User: What chemical problem does this site on the Streptococcus chorismate mutase domain-containing protein pose for an antibody Fv?

Target: MGLETIRQDINAVDRQLIALLEKRMVLVDQVAAYKQIHDVPVLDQEREAEVLRSVSQQIRHKAFEPAILELFKTIMAVSRRYQTEQIAVGSNDDEAY

Starting Fv: VH: EVKLQESGPSLVKPSQTLSLTCSVTGDSIASDTWSWIRQFPGNRLEYMGFVFEDGYITYNPSLKSRISITRDTSKNQYYLDLNSVTTEDTAVYYCANLRRFYWGQGTTVTVSS VL: DIELTQSPATLSVTPGNSVSISCRASQSLYRPYNPIRLFWYQQKSHESPRLLIKYASKLASGIPSRFSGSGSGTDFTLSINSVETEDLAVYFCQQYQNGQLTFGGGTKLEIK

Computed backbone of the complex, before any changes:
Amino acid sequence: MGLETIRQDINAVDRQLIALLEKRMVLVDQVAAYKQIHDVPVLDQEREAEVLRSVSQQIRHKAFEPAILELFKTIMAVSRRYQTEQIAVGSNDDEAY
Amino acid sequence: EVKLQESGPSLVKPSQTLSLTCSVTGDSIASDTWSWIRQFPGNRLEYMGFVFEDGYITYNPSLKSRISITRDTSKNQYYLDLNSVTTEDTAVYYCANLRRFYWGQGTTVTVSS
Amino acid sequence: DIELTQSPATLSVTPGNSVSISCRASQSLYRPYNPIRLFWYQQKSHESPRLLIKYASKLASGIPSRFSGSGSGTDFTLSINSVETEDLAVYFCQQYQNGQLTFGGGTKLEIK
């Protein structure tokens, strides 16, 4: 199997990954809106530790575990910054005050 | 009741640094996000930057080489420094909380020699 | 960056008539399952801006019901039904998306 064939297979996987990341960001937007309305902090350390444990448990090929965990840590850090920025402008409804 | 009040010089010479203070009463600045906005003659409004609740700071890219925003949570104040000013920096400067839509009354700064 | 273009720049109206002010964004402000971060402000002479409309269409607390907002995507409208003399002001739209905060250039409403 040549390098170009491997790259084509990676490109196909990346298309699926992009679609899932977009779906994930839509949900992150909804979480940000919920946290804004309910005055909930962006960072939830217990939840993030639970997510990483779940990721670790789902990994079949443990040689990949350090890399995949690093990717998820980065995904969560980027998501937190995004949520903080979304919450900075606009409030929940005036009726919520 | 949350109130924001701008203070600082009304006249600054070209090439100097414009330094303003926003004093906040009625709530802690450490638990919210705060901004500086200016309004030029002719009414155009320009966002200048945020200091977020966790202390992270973002700036309008058009100002990035000249602007500094800081805060002092013990005084419940946040600050604007704008370096190397020109007459084009003449404006009314507002502090604002855009999450809750509180604006200060604004302070007019004129840059002239 | 996202530019907001307001039109008209100036509007003259007789009290009792209705007006509309347009705000066009250079990129869509659409967000799935989330309110649009598009706001309208009124600014009277020698005052700071006052919030009128949140999230494109929600009336802010204490604002008279003759003000309303509509629109989606790139095209947004502030409507004032039965303009009153106290409505003499400059009106601004403002957006916030992806860390970019911009204002429209303003529309001056003059009362005949």

Expert: The binder must accommodate polar and charged helix faces beside a loop of small residues that runs into an acidic tail. All structures and outcomes here are computed, with no binding measured. Numbering is sequential along the heavy chain (HC), light chain (LC) and target.

User: Does HC R99E improve binding, or is it a liability?

Expert: It's a large predicted liability. HC Arg99, in CDR-H3, forms a salt bridge with target Asp39 and touches Ile87. Glutamate yields no reliable pose, perhaps partly through repulsion from Asp39.

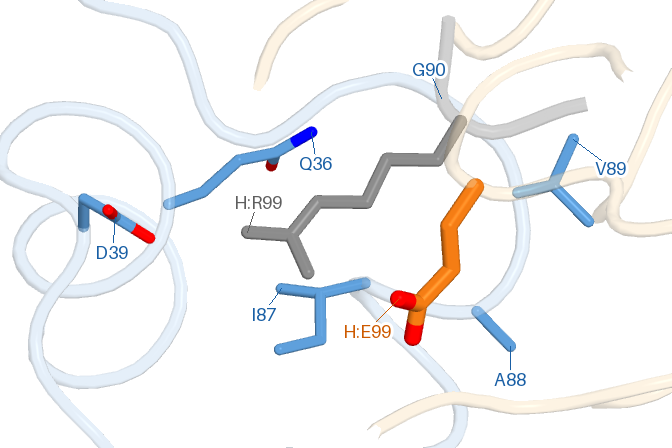
HC R99E near target Asp39 and Ile87, with the old side chain gray, the new orange and target residues blue. In every panel, a dashed line is a polar contact in that particular model; only those that persist from model to model count as bonds in the text.

User: What happens to binding in the LC F39P+Y96F+L101F variant?

Expert: It likely falls sharply, and the pose is uncertain. Originally, LC Phe39 covers target Val89 and Gly90, LC Tyr96 hydrogen-bonds to the Glu85 backbone, and LC Leu101 grazes Val89. No single replacement can be blamed.

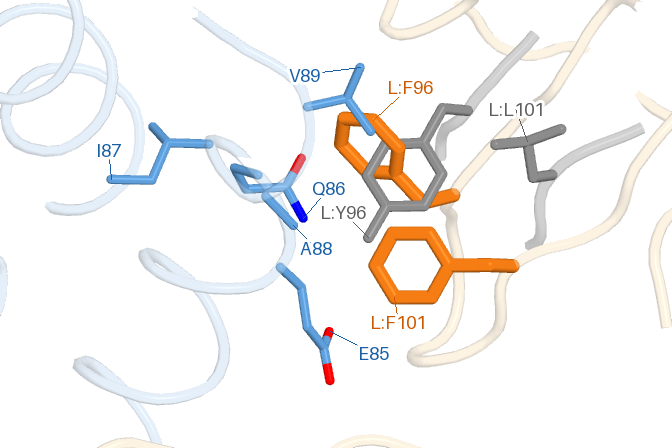
LC Y96F+L101F near target Glu85 and Val89.

User: Is binding lost with HC Y56R?

Expert: No, it's predicted to hold. HC Tyr56, in CDR-H2, rests against target Arg81. Arginine adds a salt bridge to Glu85 and a hydrogen bond to Arg81's backbone, but brings like charges together, and HC Asp54 loses its bridge to Arg81. These effects may cancel.

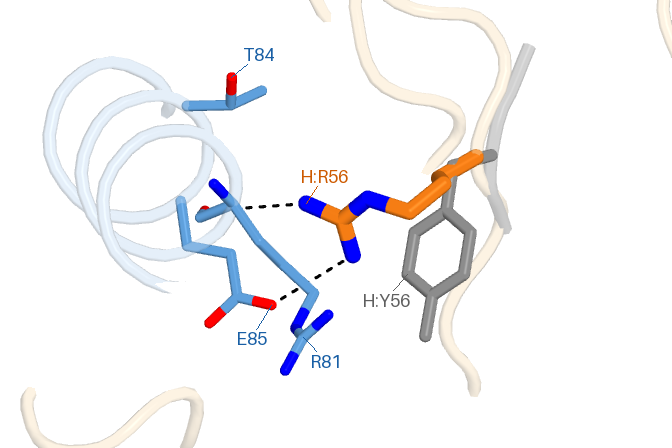
HC Y56R near target Arg81 and Glu85.

User: Does LC R37Q+F39L+Y55Q help or hurt?

Expert: It's predicted to hurt. LC Arg37 hydrogen-bonds to target Gln36 and the Gln86 and Val89 backbones, and LC Tyr55 to the Ser91 backbone. With both replaced alongside LC Phe39, no dependable pose emerges to show which matters most.

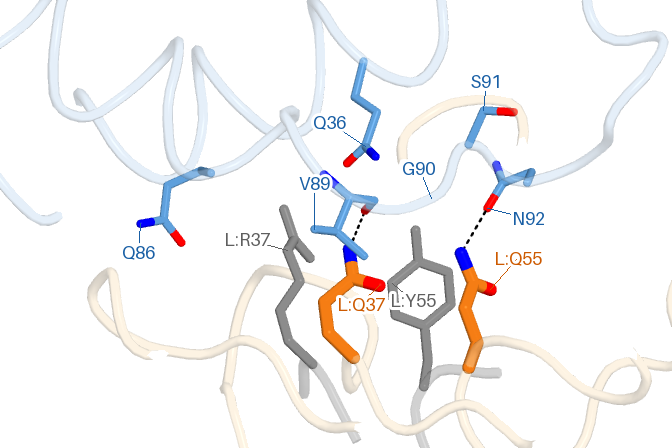
LC R37Q+Y55Q near target Gln36, Gln86, Val89 and Ser91.

User: What happens to binding with HC F101Y?

Expert: It likely stays put. The CDR-H3 ring still lies against target Gly90, and tyrosine adds a hydrogen bond to the Ser91 backbone, without evident benefit.

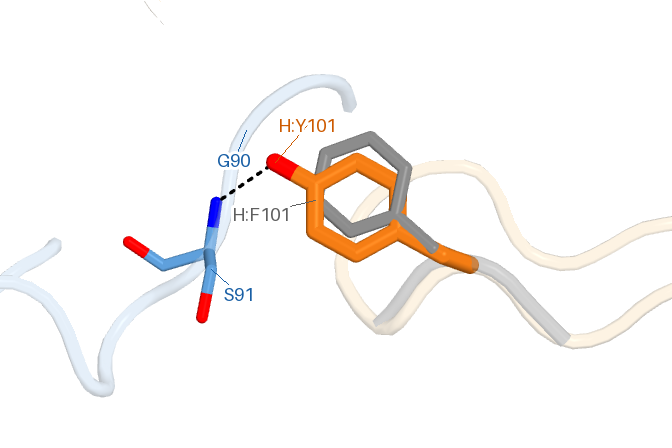
HC F101Y near target Gly90 and Ser91.

User: Is binding lost with LC S61K?

Expert: No, it's preserved in the prediction. LC Ser61, in CDR-L2, has no stable contact, and lysine touches target Asp94 without forming a salt bridge.

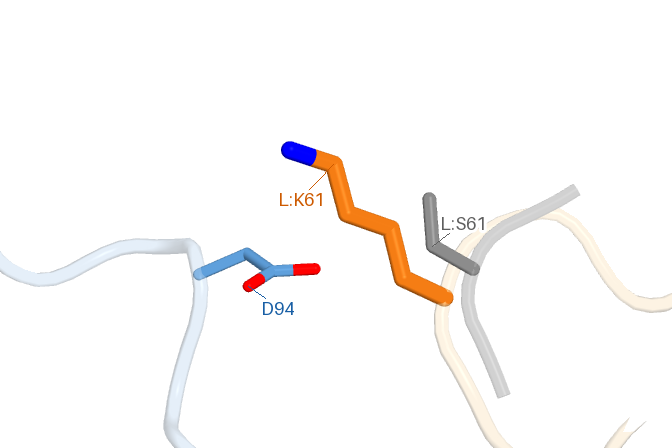
LC S61K near target Asp94.

User: Is HC R99G an improvement or a liability?

Expert: A predicted liability. Glycine keeps the backbone hydrogen bonds to target Ala88 and Ser91 but loses the Asp39 and Ile87 contacts, suggesting that arginine's side chain itself contributes.

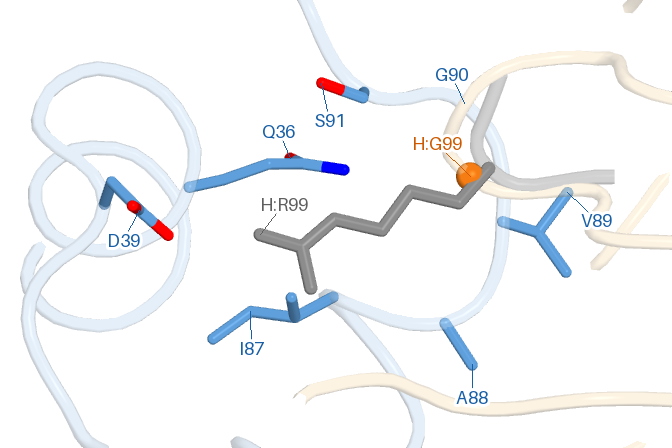
HC R99G near target Asp39, Ile87, Ala88 and Ser91.

User: What happens to binding with HC Y56R+LC S61K+LC G99L?

Expert: It likely goes up, and this design becomes the current lead. HC Arg56 makes the same trade as before, LC Lys61 has no lasting contact, and LC Leu99 in CDR-L3 meets target Glu85, which glycine did not. That packing may help, but leucine is never tried alone.

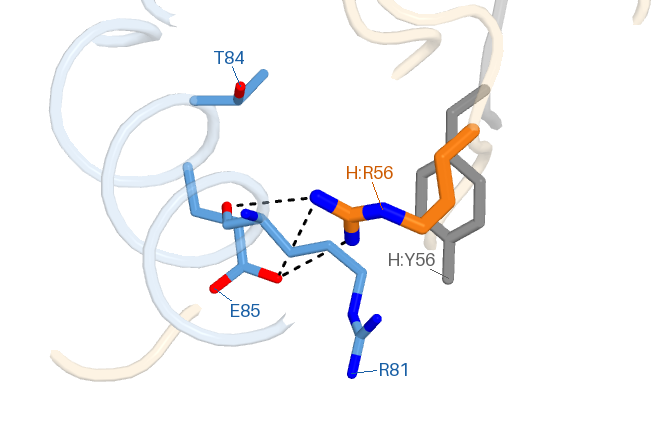
HC Y56R near target Arg81 and Glu85.

User: Is binding lost with HC R100N?

Expert: No, it's expected to match the current lead. The salt bridge from HC Arg100 to target Asp93 disappears, and asparagine only brushes Gly90 and Asn92. New Ser91 contacts from HC Phe101 and LC Lys54 may compensate.

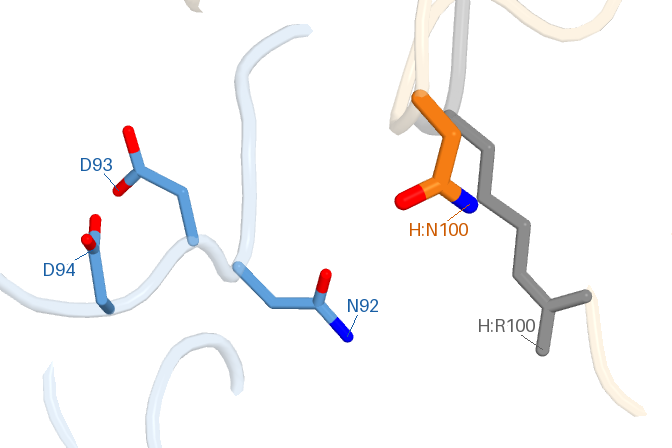
HC R100N near target Asn92 and Asp93.

User: Does HC R99D improve binding or weaken it?

Expert: It weakens predicted binding. Aspartate keeps the backbone bonds and hydrogen-bonds to target Gln36, but loses Asp39 and Ile87. Like glutamate and glycine, it lacks arginine's reach and positive charge, a plausible shared cause.

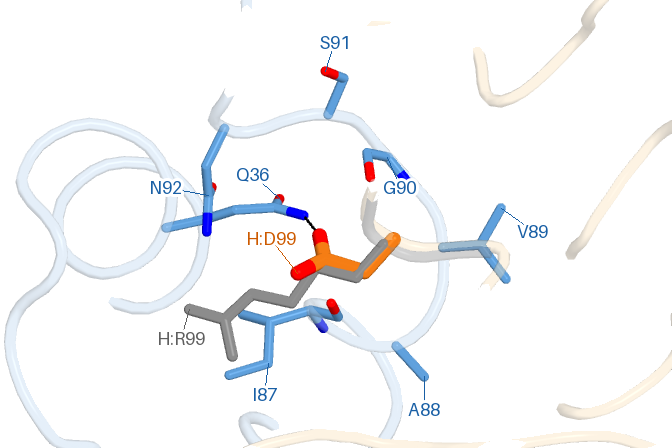
HC R99D near target Gln36, Ile87 and Ser91.

User: What happens to binding in the LC N34Y variant?

Expert: It likely rises greatly, making this the current lead. LC Asn34, in CDR-L1, contacts only target Asp29. Tyrosine keeps the hydrogen bond to its backbone, adds one to its side chain, and spreads across Ala32, Ala33 and Gln86. The small alanines probably leave room for the ring, whose coverage seems to outweigh some lost HC packing at Ala88 and Val89.

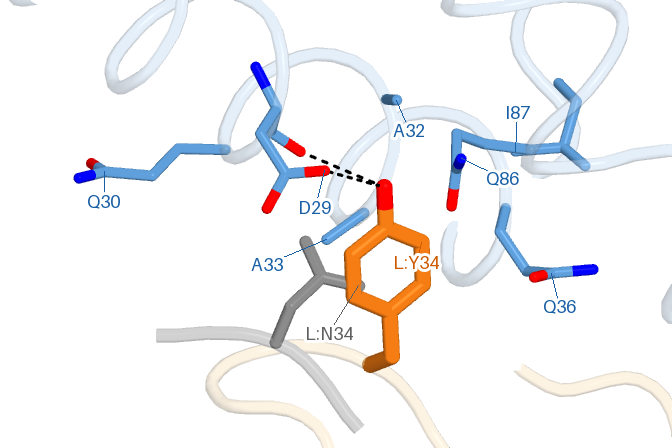
LC N34Y near target Asp29, Ala32, Ala33 and Gln86.

User: Is binding lost with HC T58R?

Expert: No, modelled binding is about the same. HC Thr58, in CDR-H2, skims target Glu85, while arginine forms a salt bridge with it. HC Arg56 already pairs with that glutamate, so another charge may add little.

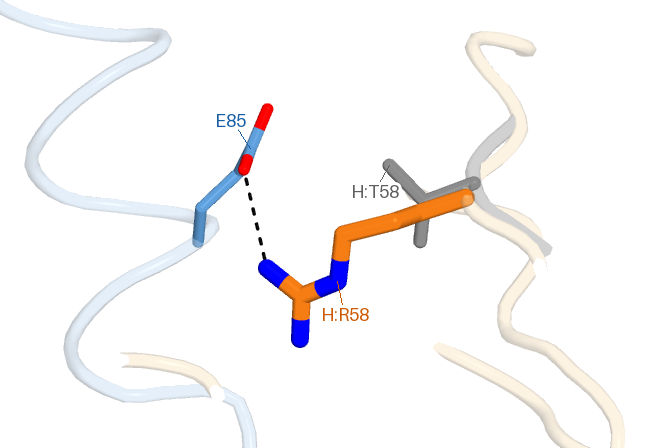
HC T58R near target Glu85.

User: Does HC F50L improve binding, or is it a liability?

Expert: Neither; it's predicted to be neutral. HC Phe50 sits against target Ala88, which the smaller leucine scarcely reaches. Neighboring HC Phe52 picks up that contact, perhaps covering the loss.

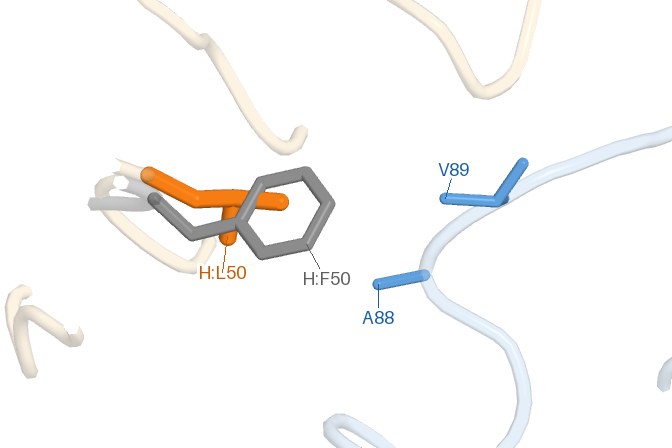
HC F50L near target Ala88 and Val89.

User: What happens to binding with HC F101Y on the current lead?

Expert: It likely goes up, and the replacement is kept. Phenylalanine here touches target Gly90 and Asp94. Tyrosine adds Ser91 and Asp93 and hydrogen-bonds to the Ser91 backbone, while LC Lys54 gives up that bond. The same replacement was neutral earlier, so its value may depend on the acidic tail lying close.

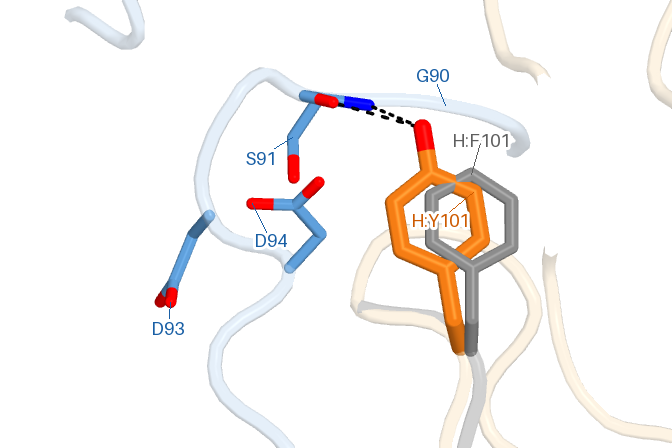
HC F101Y near target Gly90, Ser91, Asp93 and Asp94.

User: Is binding lost with HC Y101N+LC R31S+LC Y34I?

Expert: Yes, predicted binding declines steeply. HC Asn101 loses hold of the target loop. LC Ser31 gives up arginine's salt bridge to target Asp29 and hydrogen bonds to Tyr82 and Gln86. LC Ile34 merely touches Asp29. Their separate costs are unknown.

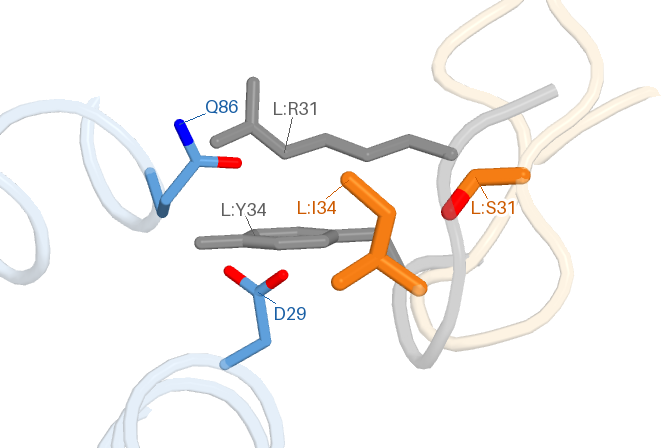
LC Y34I+R31S near target Asp29 and Gln86, with the old binder overlaid on the new pose.

User: Which design is best overall, and what does this target want?

Expert: The best carries HC Y56R+F101Y and LC N34Y+S61K+G99L. Its predicted binding far exceeds the start's, with a confidently modelled interface.

Final Fv: VH: EVKLQESGPSLVKPSQTLSLTCSVTGDSIASDTWSWIRQFPGNRLEYMGFVFEDGRITYNPSLKSRISITRDTSKNQYYLDLNSVTTEDTAVYYCANLRRYYWGQGTTVTVSS VL: DIELTQSPATLSVTPGNSVSISCRASQSLYRPYYPIRLFWYQQKSHESPRLLIKYASKLAKGIPSRFSGSGSGTDFTLSINSVETEDLAVYFCQQYQNLQLTFGGGTKLEIK

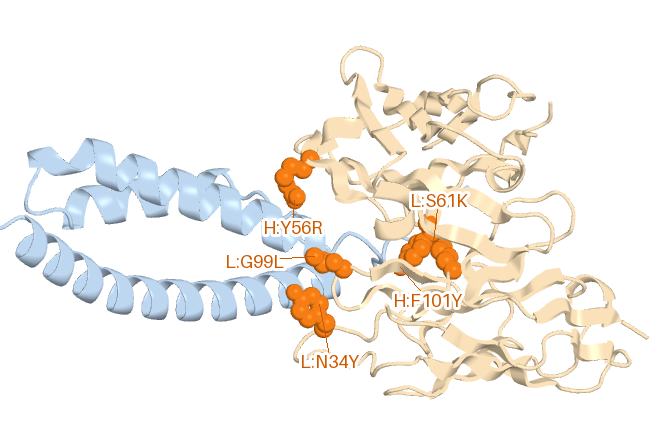
The final complex, with the target pale blue, the binder pale orange and changed side chains as orange spheres.

The predictions favor tyrosines that both cover surface and hydrogen-bond: LC Tyr34 over target Asp29, Ala32 and Ala33, and HC Tyr101 along the loop around Ser91. They favor arginine at HC 99 over glycine or acids, although its Asp39 bridge is absent from the final model.

LC Arg31, Arg37, Tyr55 and Tyr96 supply hydrogen bonds, and LC Phe39 and Leu99 supply nonpolar contact, but these are tested only in groups. HC 50, 58 and 100 tolerate the replacements tried, and extra salt bridges to target Glu85 bring no gain alone. Above all, the predictions favor avoiding acids at HC 99 and keeping intact the cluster of aromatic rings and arginines that grips the helices and loop.